The target was a bacterial cytidine deaminase, an enzyme that converts cytidine to uridine. The site consisted mostly of loops, with some helix and strand residues, and offered both aromatic rings and polar or charged groups.

Target sequence: MDLILFEAAKAARKNAYVPYSHFAVGAAVRAKDGRVFTGCNIENASYGLTVCAERNAIFAAVKEGVRDFETLLVTADTEGPVSPCGACRQVMAEFGISHIELTNLKGLSQCVSLEELLPYGFTLKEKE

The starting design was an 82-residue helical minibinder: GLKEVMLEVYRAMFRTQREINRLENRLAILRRERRAAGDSGEARRLDAEMRRVRRELRRLRRRLARLQAEYDMLFAIYQAMQ

In silico complex, binder last:
Amino acid sequence: MDLILFEAAKAARKNAYVPYSHFAVGAAVRAKDGRVFTGCNIENASYGLTVCAERNAIFAAVKEGVRDFETLLVTADTEGPVSPCGACRQVMAEFGISHIELTNLKGLSQCVSLEELLPYGFTLKEKE
Amino acid sequence: GLKEVMLEVYRAMFRTQREINRLENRLAILRRERRAAGDSGEARRLDAEMRRVRRELRRLRRRLARLQAEYDMLFAIYQAMQ
Repeated sequence: MDLILFEAAKAARKNAYVPYSHFAVGAAVRAKDGRVFTGCNIENASYGLTVCAERNAIFAAVKEGVRDFETLLVTADTEGPVSPCGACRQVMAEFGISHIELTNLKGLSQCVSLEELLPYGFTLKEKE
Repeated sequence: GLKEVMLEVYRAMFRTQREINRLENRLAILRRERRAAGDSGEARRLDAEMRRVRRELRRLRRRLARLQAEYDMLFAIYQAMQ
């Protein structure tokens, strides 16, 4: 488990905007250039406008010009490692984020690959 | 009132989505284990468990769609009252 990402994700989680579910999630992503970006989930009364922590972290990095990622870590206050939703997995696929650490606040960790999470993922890009 | 009902539906959708996410992850793990099991009694047990998880996912996805439709209707009513 990447401890720098874990601490960053936990810190970002504290800023989650979750007035409806009260389920706060934090995420951190490491760019291949070494920079770390974080995110928390932001709920909306229009359910479909809610943005997960993972997507917020990725978008924060993309806004700064990052296109190549090493690891994404997500954490929440759950008994086991928290699982990302389908939308988050598809965004991970779009940016080629293949190493994912699913964690909880107790430090339990499950390392997964994108292919394991999204074996029939959608892409418009040709395989390289 | 209307907002309280909307919040109850919102939370039901959220819980349903979380369970879907958990089962999708469970299914991913089962696929990994199934590929490793070959043609054995373990494989038959894993196939049965995967079928069970897939059935539950279909049920939850239908429930989520119904809840989403309900929430969208309530939201439109709320907006019309403004």

Every complex described here was modeled, and every binding outcome was predicted from those models rather than measured.

At the start, the binder's first helix supplied nearly all of the interface. Binder L7, Y10, R11, M13, F14 and R18 faced a patch containing target Y20, F23 and Y47. Farther along, binder N21 lay against target P84 and C85, while binder E24, N25 and R32 reached target R89, Q110 and E116, respectively. From the second helix, binder Y71 contacted target A45. All substitutions below were made in the binder.

## Variant 1: E24F

E24F was comparable to the starting design by the score. In the first helix, binder E24 had formed a salt bridge with target R89, and phenylalanine rested against that same arginine. Binder R31 also gained a hydrogen bond to the backbone of target E116. Aromatic rings can sit favorably against arginine, so one interaction may have replaced another of similar worth. The start remained the running best.

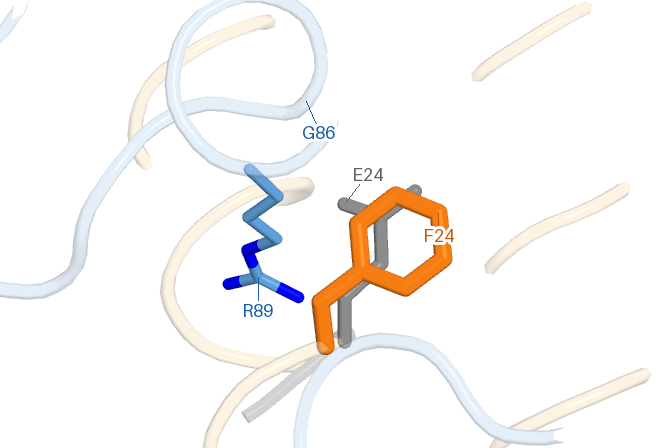
E24F is shown near target G86 and R89, with the old side chain in gray, the new one in orange and target residues in blue. These views use one predicted model apiece and draw its polar contacts as dashes; the text follows the consensus of the predictions, so the two can differ.

## Variant 2: M13Y

By the score, M13Y was level with the start, and it was not kept. Methionine and tyrosine at this first-helix position both leaned on target Y47. Binder F14 and Y71 gained contact with that residue too, but F14 lost target F23. The substitution seemed to redistribute the packing without improving it.

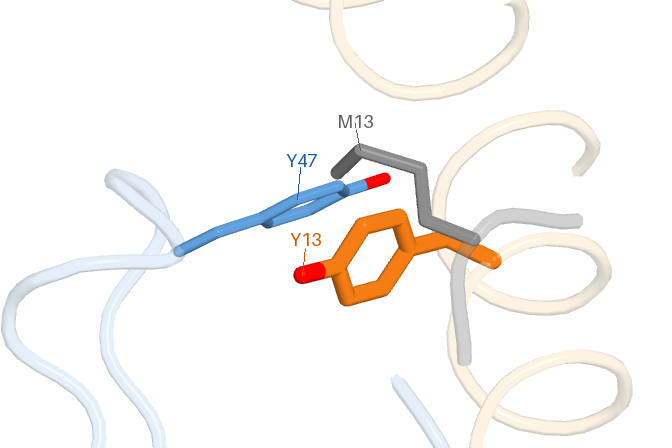
M13Y is shown beside target Y47.

## Variant 3: N21F

Substituting N21F left the score essentially unchanged, so asparagine stayed. The ring preserved this first-helix position's contacts with target P84 and C85 and extended to G86, while binder R18 gained a hydrogen bond to the backbone of target S83. Covering more of this loop brought no predicted advantage.

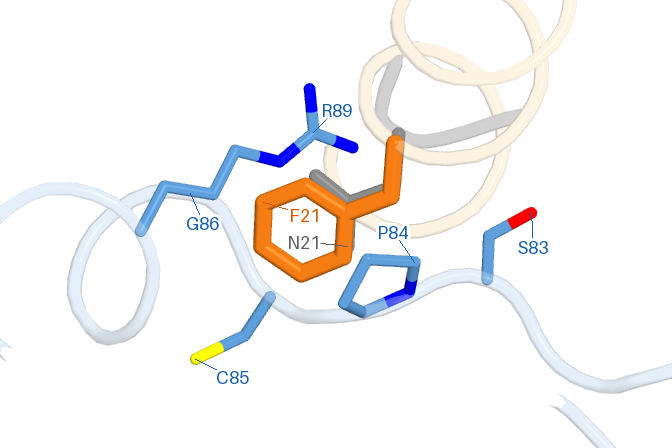
N21F appears with target S83, P84, C85, G86 and R89.

## Variant 4: R31L

R31L was neither superior nor inferior by the score and was set aside. Binder R31, late in the first helix, had only grazed target P119 and Y120. Leucine settled against the proline, a reasonable nonpolar pairing, and binder R35 gained a salt bridge with target E115. These peripheral additions apparently counted for little.

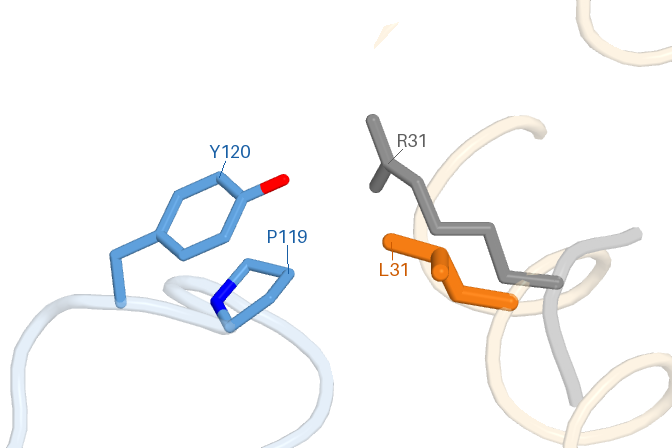
R31L is drawn alongside target P119 and Y120.

## Variant 5: N25T

N25T was far superior to the start by the score and became the running best. In the first helix, binder N25 had hydrogen-bonded to target Q110. Threonine bonded instead to target S83 and R89, linking a loop residue and a helix residue. A hydroxyl can both donate and accept hydrogen bonds, and threonine holds one close to the backbone with little freedom of movement. That compact geometry probably suited the spot better than the longer amide did.

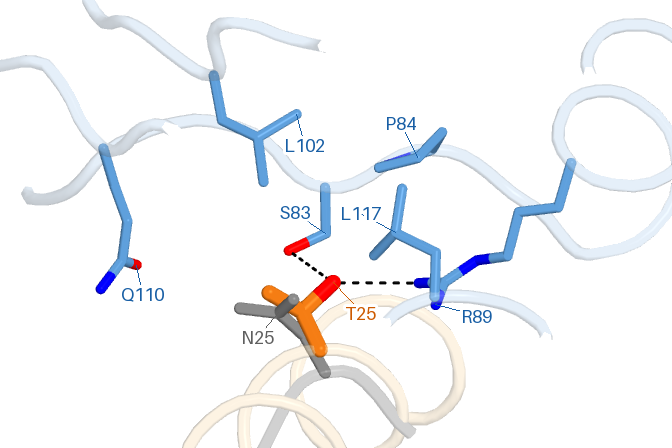
N25T is shown among target S83, P84, R89, L102, Q110 and L117.

## Variant 6: R35K

Added to the N25T design, R35K made no real difference by the score and was not retained. Binder R35, toward the end of the first helix, had only brushed target E116, and lysine found no consistent partner. The swap preserved the positive charge and had little contact to disturb.

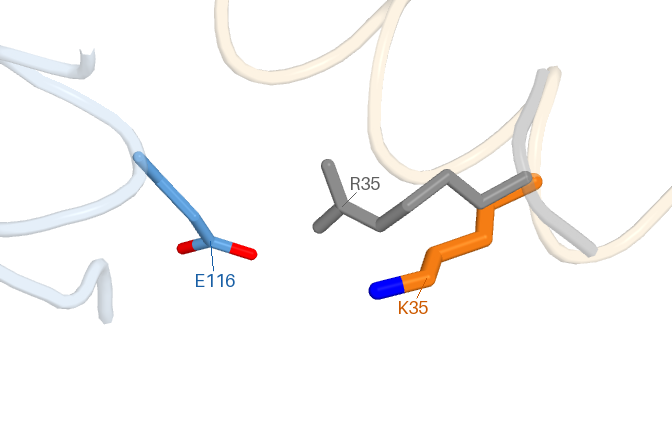
R35K is pictured with target E116.

## Variant 7: R22L

The score put R22L on a par with the running best, which stayed as it was. Arginine at this first-helix position had been marginally in touch with target S83, and leucine made similarly faint contact with target P81 and S83. Presumably too little of the leucine was buried for its hydrophobicity to help.

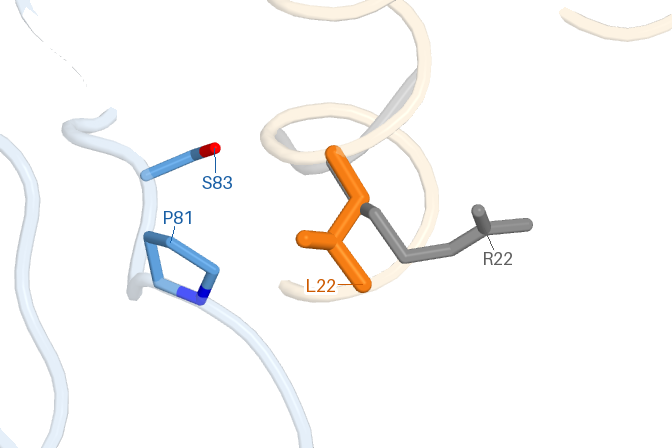
R22L is shown near target P81 and S83.

## Variant 8: A28Y

A28Y was inferior by the score, and alanine was kept. Both side chains lay against target E116, but with tyrosine present, the neighboring binder I29 lost its contact with target Q110. A likely reading is that the first helix passed close to the target here, and the large ring could be accommodated only at its neighbor's expense.

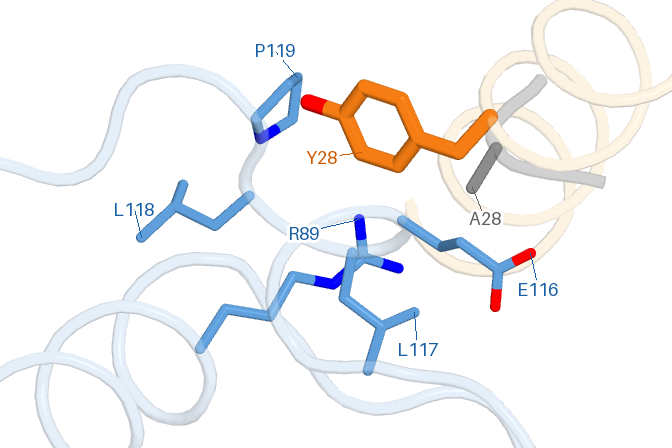
A28Y appears with target R89, E116, L117, L118 and P119.

## Variant 9: T25E

By the score, T25E was far inferior to the running best and was discarded. Binder T25 had hydrogen-bonded to target S83 and R89, whereas the glutamate variant could not be placed reliably on the target, leaving no new contacts to interpret. Glutamate might look like a natural partner for that arginine, but its length and charge may have been hard to accommodate where a small hydroxyl had fitted.

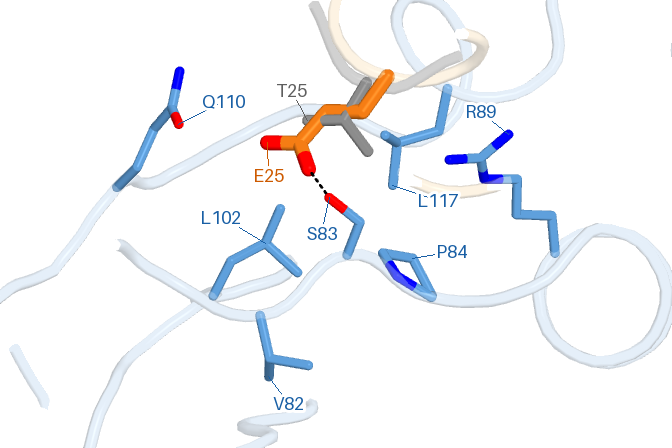
T25E is drawn with target residues including S83, R89, L102 and Q110.

## Variant 10: T25W

T25W also proved far inferior by the score, so threonine remained. Tryptophan spread across target S83, L102, Q110, V112 and L117, and binder E24 gained packing against target R89. However, the threonine's hydrogen bonds disappeared, as did one from the backbone of binder N21 to target R89. The broader contact apparently could not repay those losses. Together with the asparagine and glutamate results, this suggested a need for a small, precisely placed polar group.

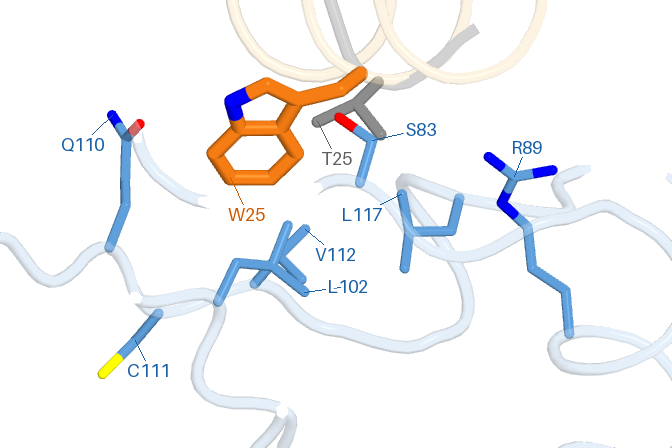
T25W is shown among target S83, R89, L102, Q110, C111, V112 and L117.

## Variant 11: Y10W

Y10W was superior by the score and joined N25T in the running best. Early in the first helix, binder Y10 had nestled against target Y20 and Y47 and hydrogen-bonded to the backbone of target N44. Tryptophan kept all of these interactions and also reached target S21 and E43. The larger indole probably filled the space between the loops more completely while still offering a hydrogen-bond donor.

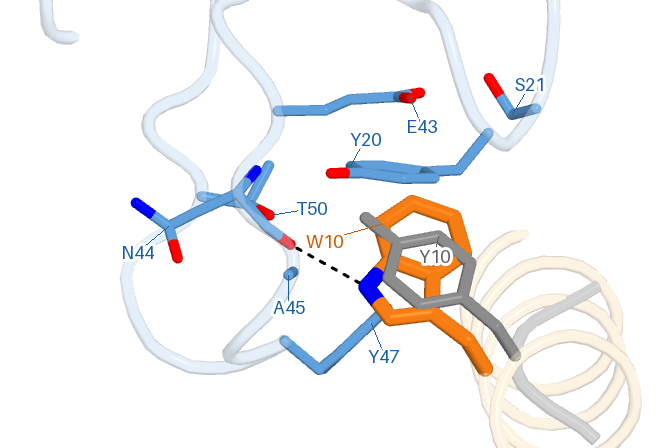
Y10W appears with target Y20, S21, E43, N44, A45, Y47 and T50.

## Variant 12: W10N

W10N was far inferior to the new running best by the score and was dropped. Asparagine made a hydrogen bond to the backbone of target A45 but gave up the tryptophan's packing and its bond to target N44. Binder F14 left target F23 and contacted target Y20, E43 and Y47 instead. It seemed to move toward the vacated space without making up for the missing indole.

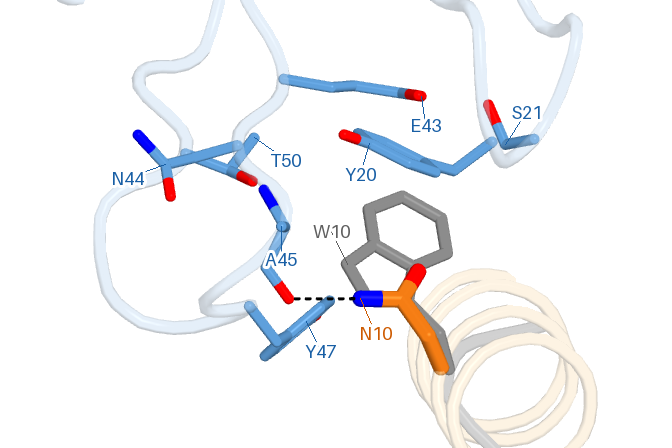
W10N is pictured with target residues including Y20, N44, A45 and Y47.

## Variant 13: Y71F

With Y71F, the design was about equal to the running best by the score, and tyrosine stayed. Removing the hydroxyl from this second-helix residue eliminated its hydrogen bond to the backbone of target A45, leaving the ring against target S46. Binder W10 picked up a bond to the backbone of target A45, which may have offset the loss.

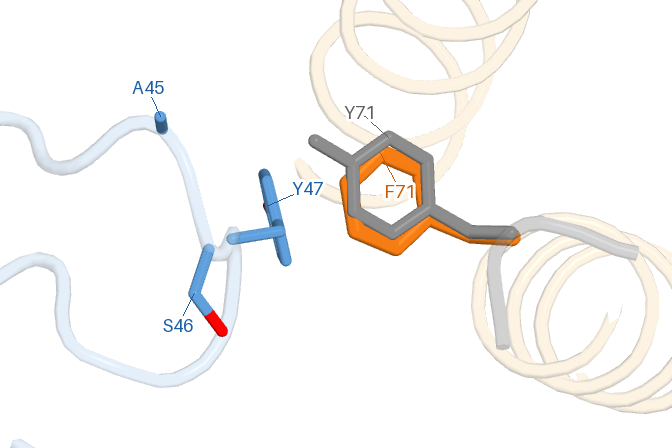
Y71F is shown beside target A45, S46 and Y47.

## Variant 14: M73R

M73R was neutral by the score and was not carried forward. Neither methionine nor arginine at this second-helix position engaged the target in any sustained way, which probably explained why adding a charge mattered so little.

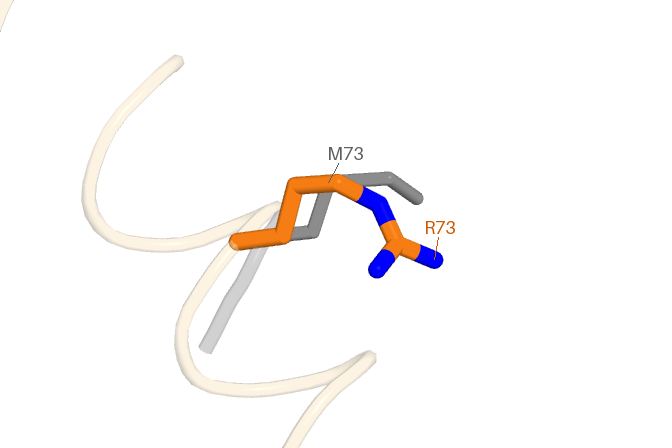
M73R is shown with no target residue near enough to be drawn.

## Variant 15: R11V

The score hardly distinguished R11V from the running best, so arginine was retained. Binder R11, in the first helix, had hydrogen-bonded to the backbone of target Y20, a residue that valine only skimmed. Elsewhere, binder F75 gained contact with target S46. Either the hydrogen bond contributed little or the new packing compensated, and this variant could not separate the two.

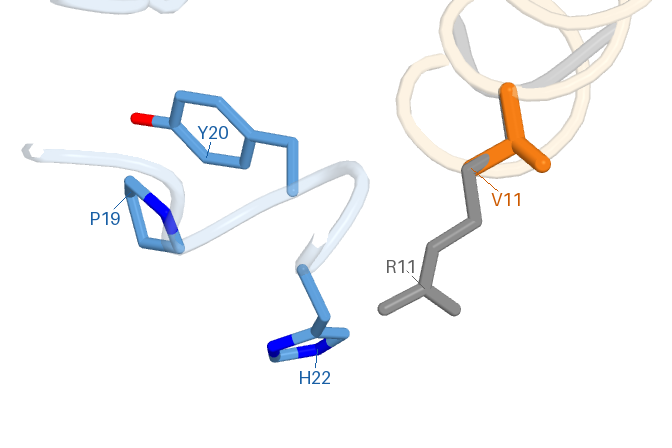
R11V is drawn near target P19, Y20 and H22.

## Variant 16: I29L

By the score, I29L was superior, and it entered the running best alongside N25T and Y10W. Both isomers at this first-helix position rested against target Q110, and the visible gain was a salt bridge between binder R35 and target E116. Leucine branches farther from the backbone and generally favors helices more than isoleucine, so it may have let this segment sit more comfortably. The contacts alone did not settle the cause.

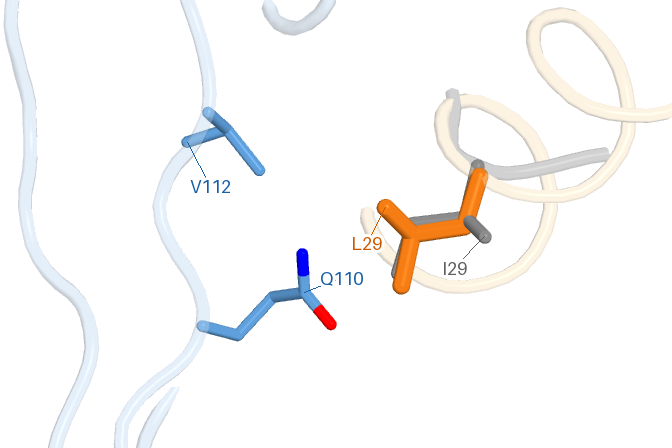
I29L appears beside target Q110 and V112.

## Variant 17: R35G

R35G roughly matched the updated running best by the score and was not adopted. Glycine removed the salt bridge from binder position 35 to target E116 and put no lasting contact in its place. That tolerance suggested the bridge was dispensable, and so was unlikely to be the main reason I29L had helped.

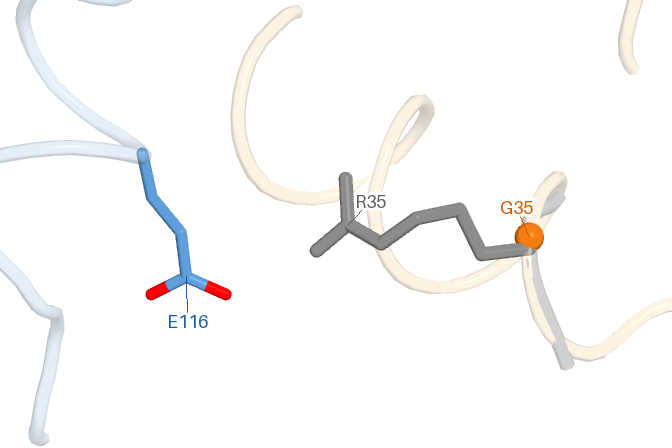
R35G is shown with target E116.

## Variant 18: W10Q

W10Q came out inferior by the score, leaving tryptophan in place. Glutamine lay against target Y20 and A45 and hydrogen-bonded to the backbones of target N44 and A45, but it lost the packing with target S21, E43 and Y47. As with asparagine, binder F14 traded target F23 for Y20, E43 and Y47. The longer amide reproduced part of the tryptophan's role, yet extra hydrogen bonding apparently could not replace a broad aromatic face.

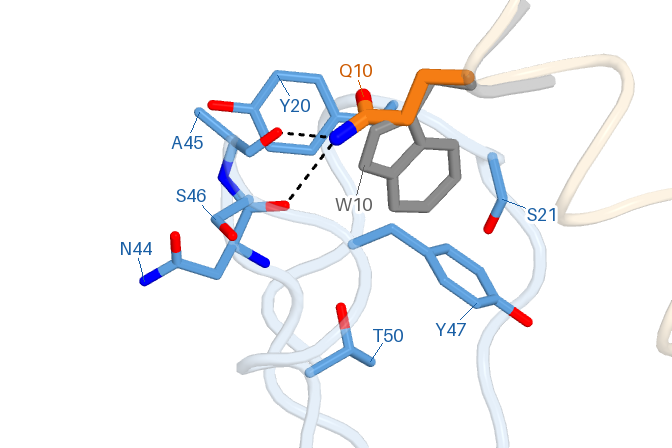
W10Q is drawn among target residues including Y20, S21, N44, A45 and Y47.

## Variant 19: L7I

L7I was about even with the running best by the score, and leucine was kept. Binder L7, near the beginning of the first helix, had touched target Y20, whereas isoleucine held no persistent contact. With binder W10 also covering that tyrosine, the leucine's contribution was probably minor.

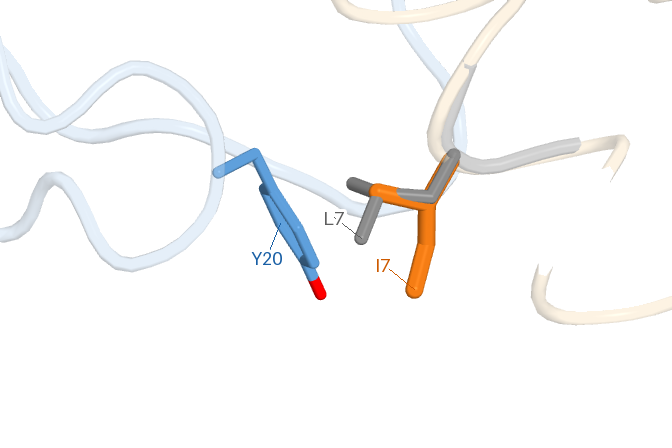
L7I is pictured near target Y20.

## The overall best and what the target favored

The overall best carried Y10W, N25T and I29L. It was far superior to the start by the score, and its interface was predicted with confidence.

Final sequence: GLKEVMLEVWRAMFRTQREINRLETRLALLRRERRAAGDSGEARRLDAEMRRVRRELRRLRRRLARLQAEYDMLFAIYQAMQ

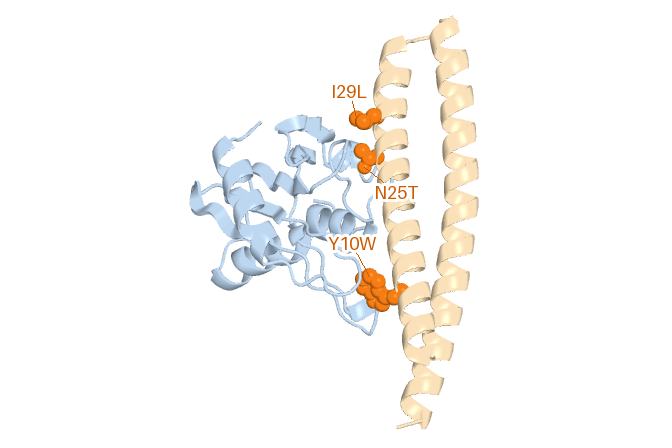
The whole final complex is shown with the target in pale blue, the binder in pale orange and the side chains that differ from the start as orange spheres.

The predictions favored a long binder helix with two chemically different anchors. At binder position 10, they preferred a large aromatic side chain that could lie against target Y20 and Y47 while hydrogen-bonding to the backbone of target N44, with tryptophan ahead of tyrosine. At binder position 25, they preferred compact, polar threonine, bonded to target S83 and R89. Nearby in the binder, alanine was favored over tyrosine at position 28, and leucine over isoleucine at position 29, against target Q110.

Around those anchors, binder M13, F14 and R18 covered target Y47 and F23, binder N21 lay along the target loop from S83 to C85, and binder R32 engaged target C111 and E116. Binder F14, R18 and R32 were never substituted, so their importance remained untested. The substitutions tried at binder positions 7, 11, 13, 21, 22, 24, 31, 35, 71 and 73 were tolerated without benefit, even when they added contacts.

For predicted binding, the choices to avoid were an amide in place of the aromatic anchor at binder position 10, a long acidic or bulky side chain at position 25, and a large ring at position 28.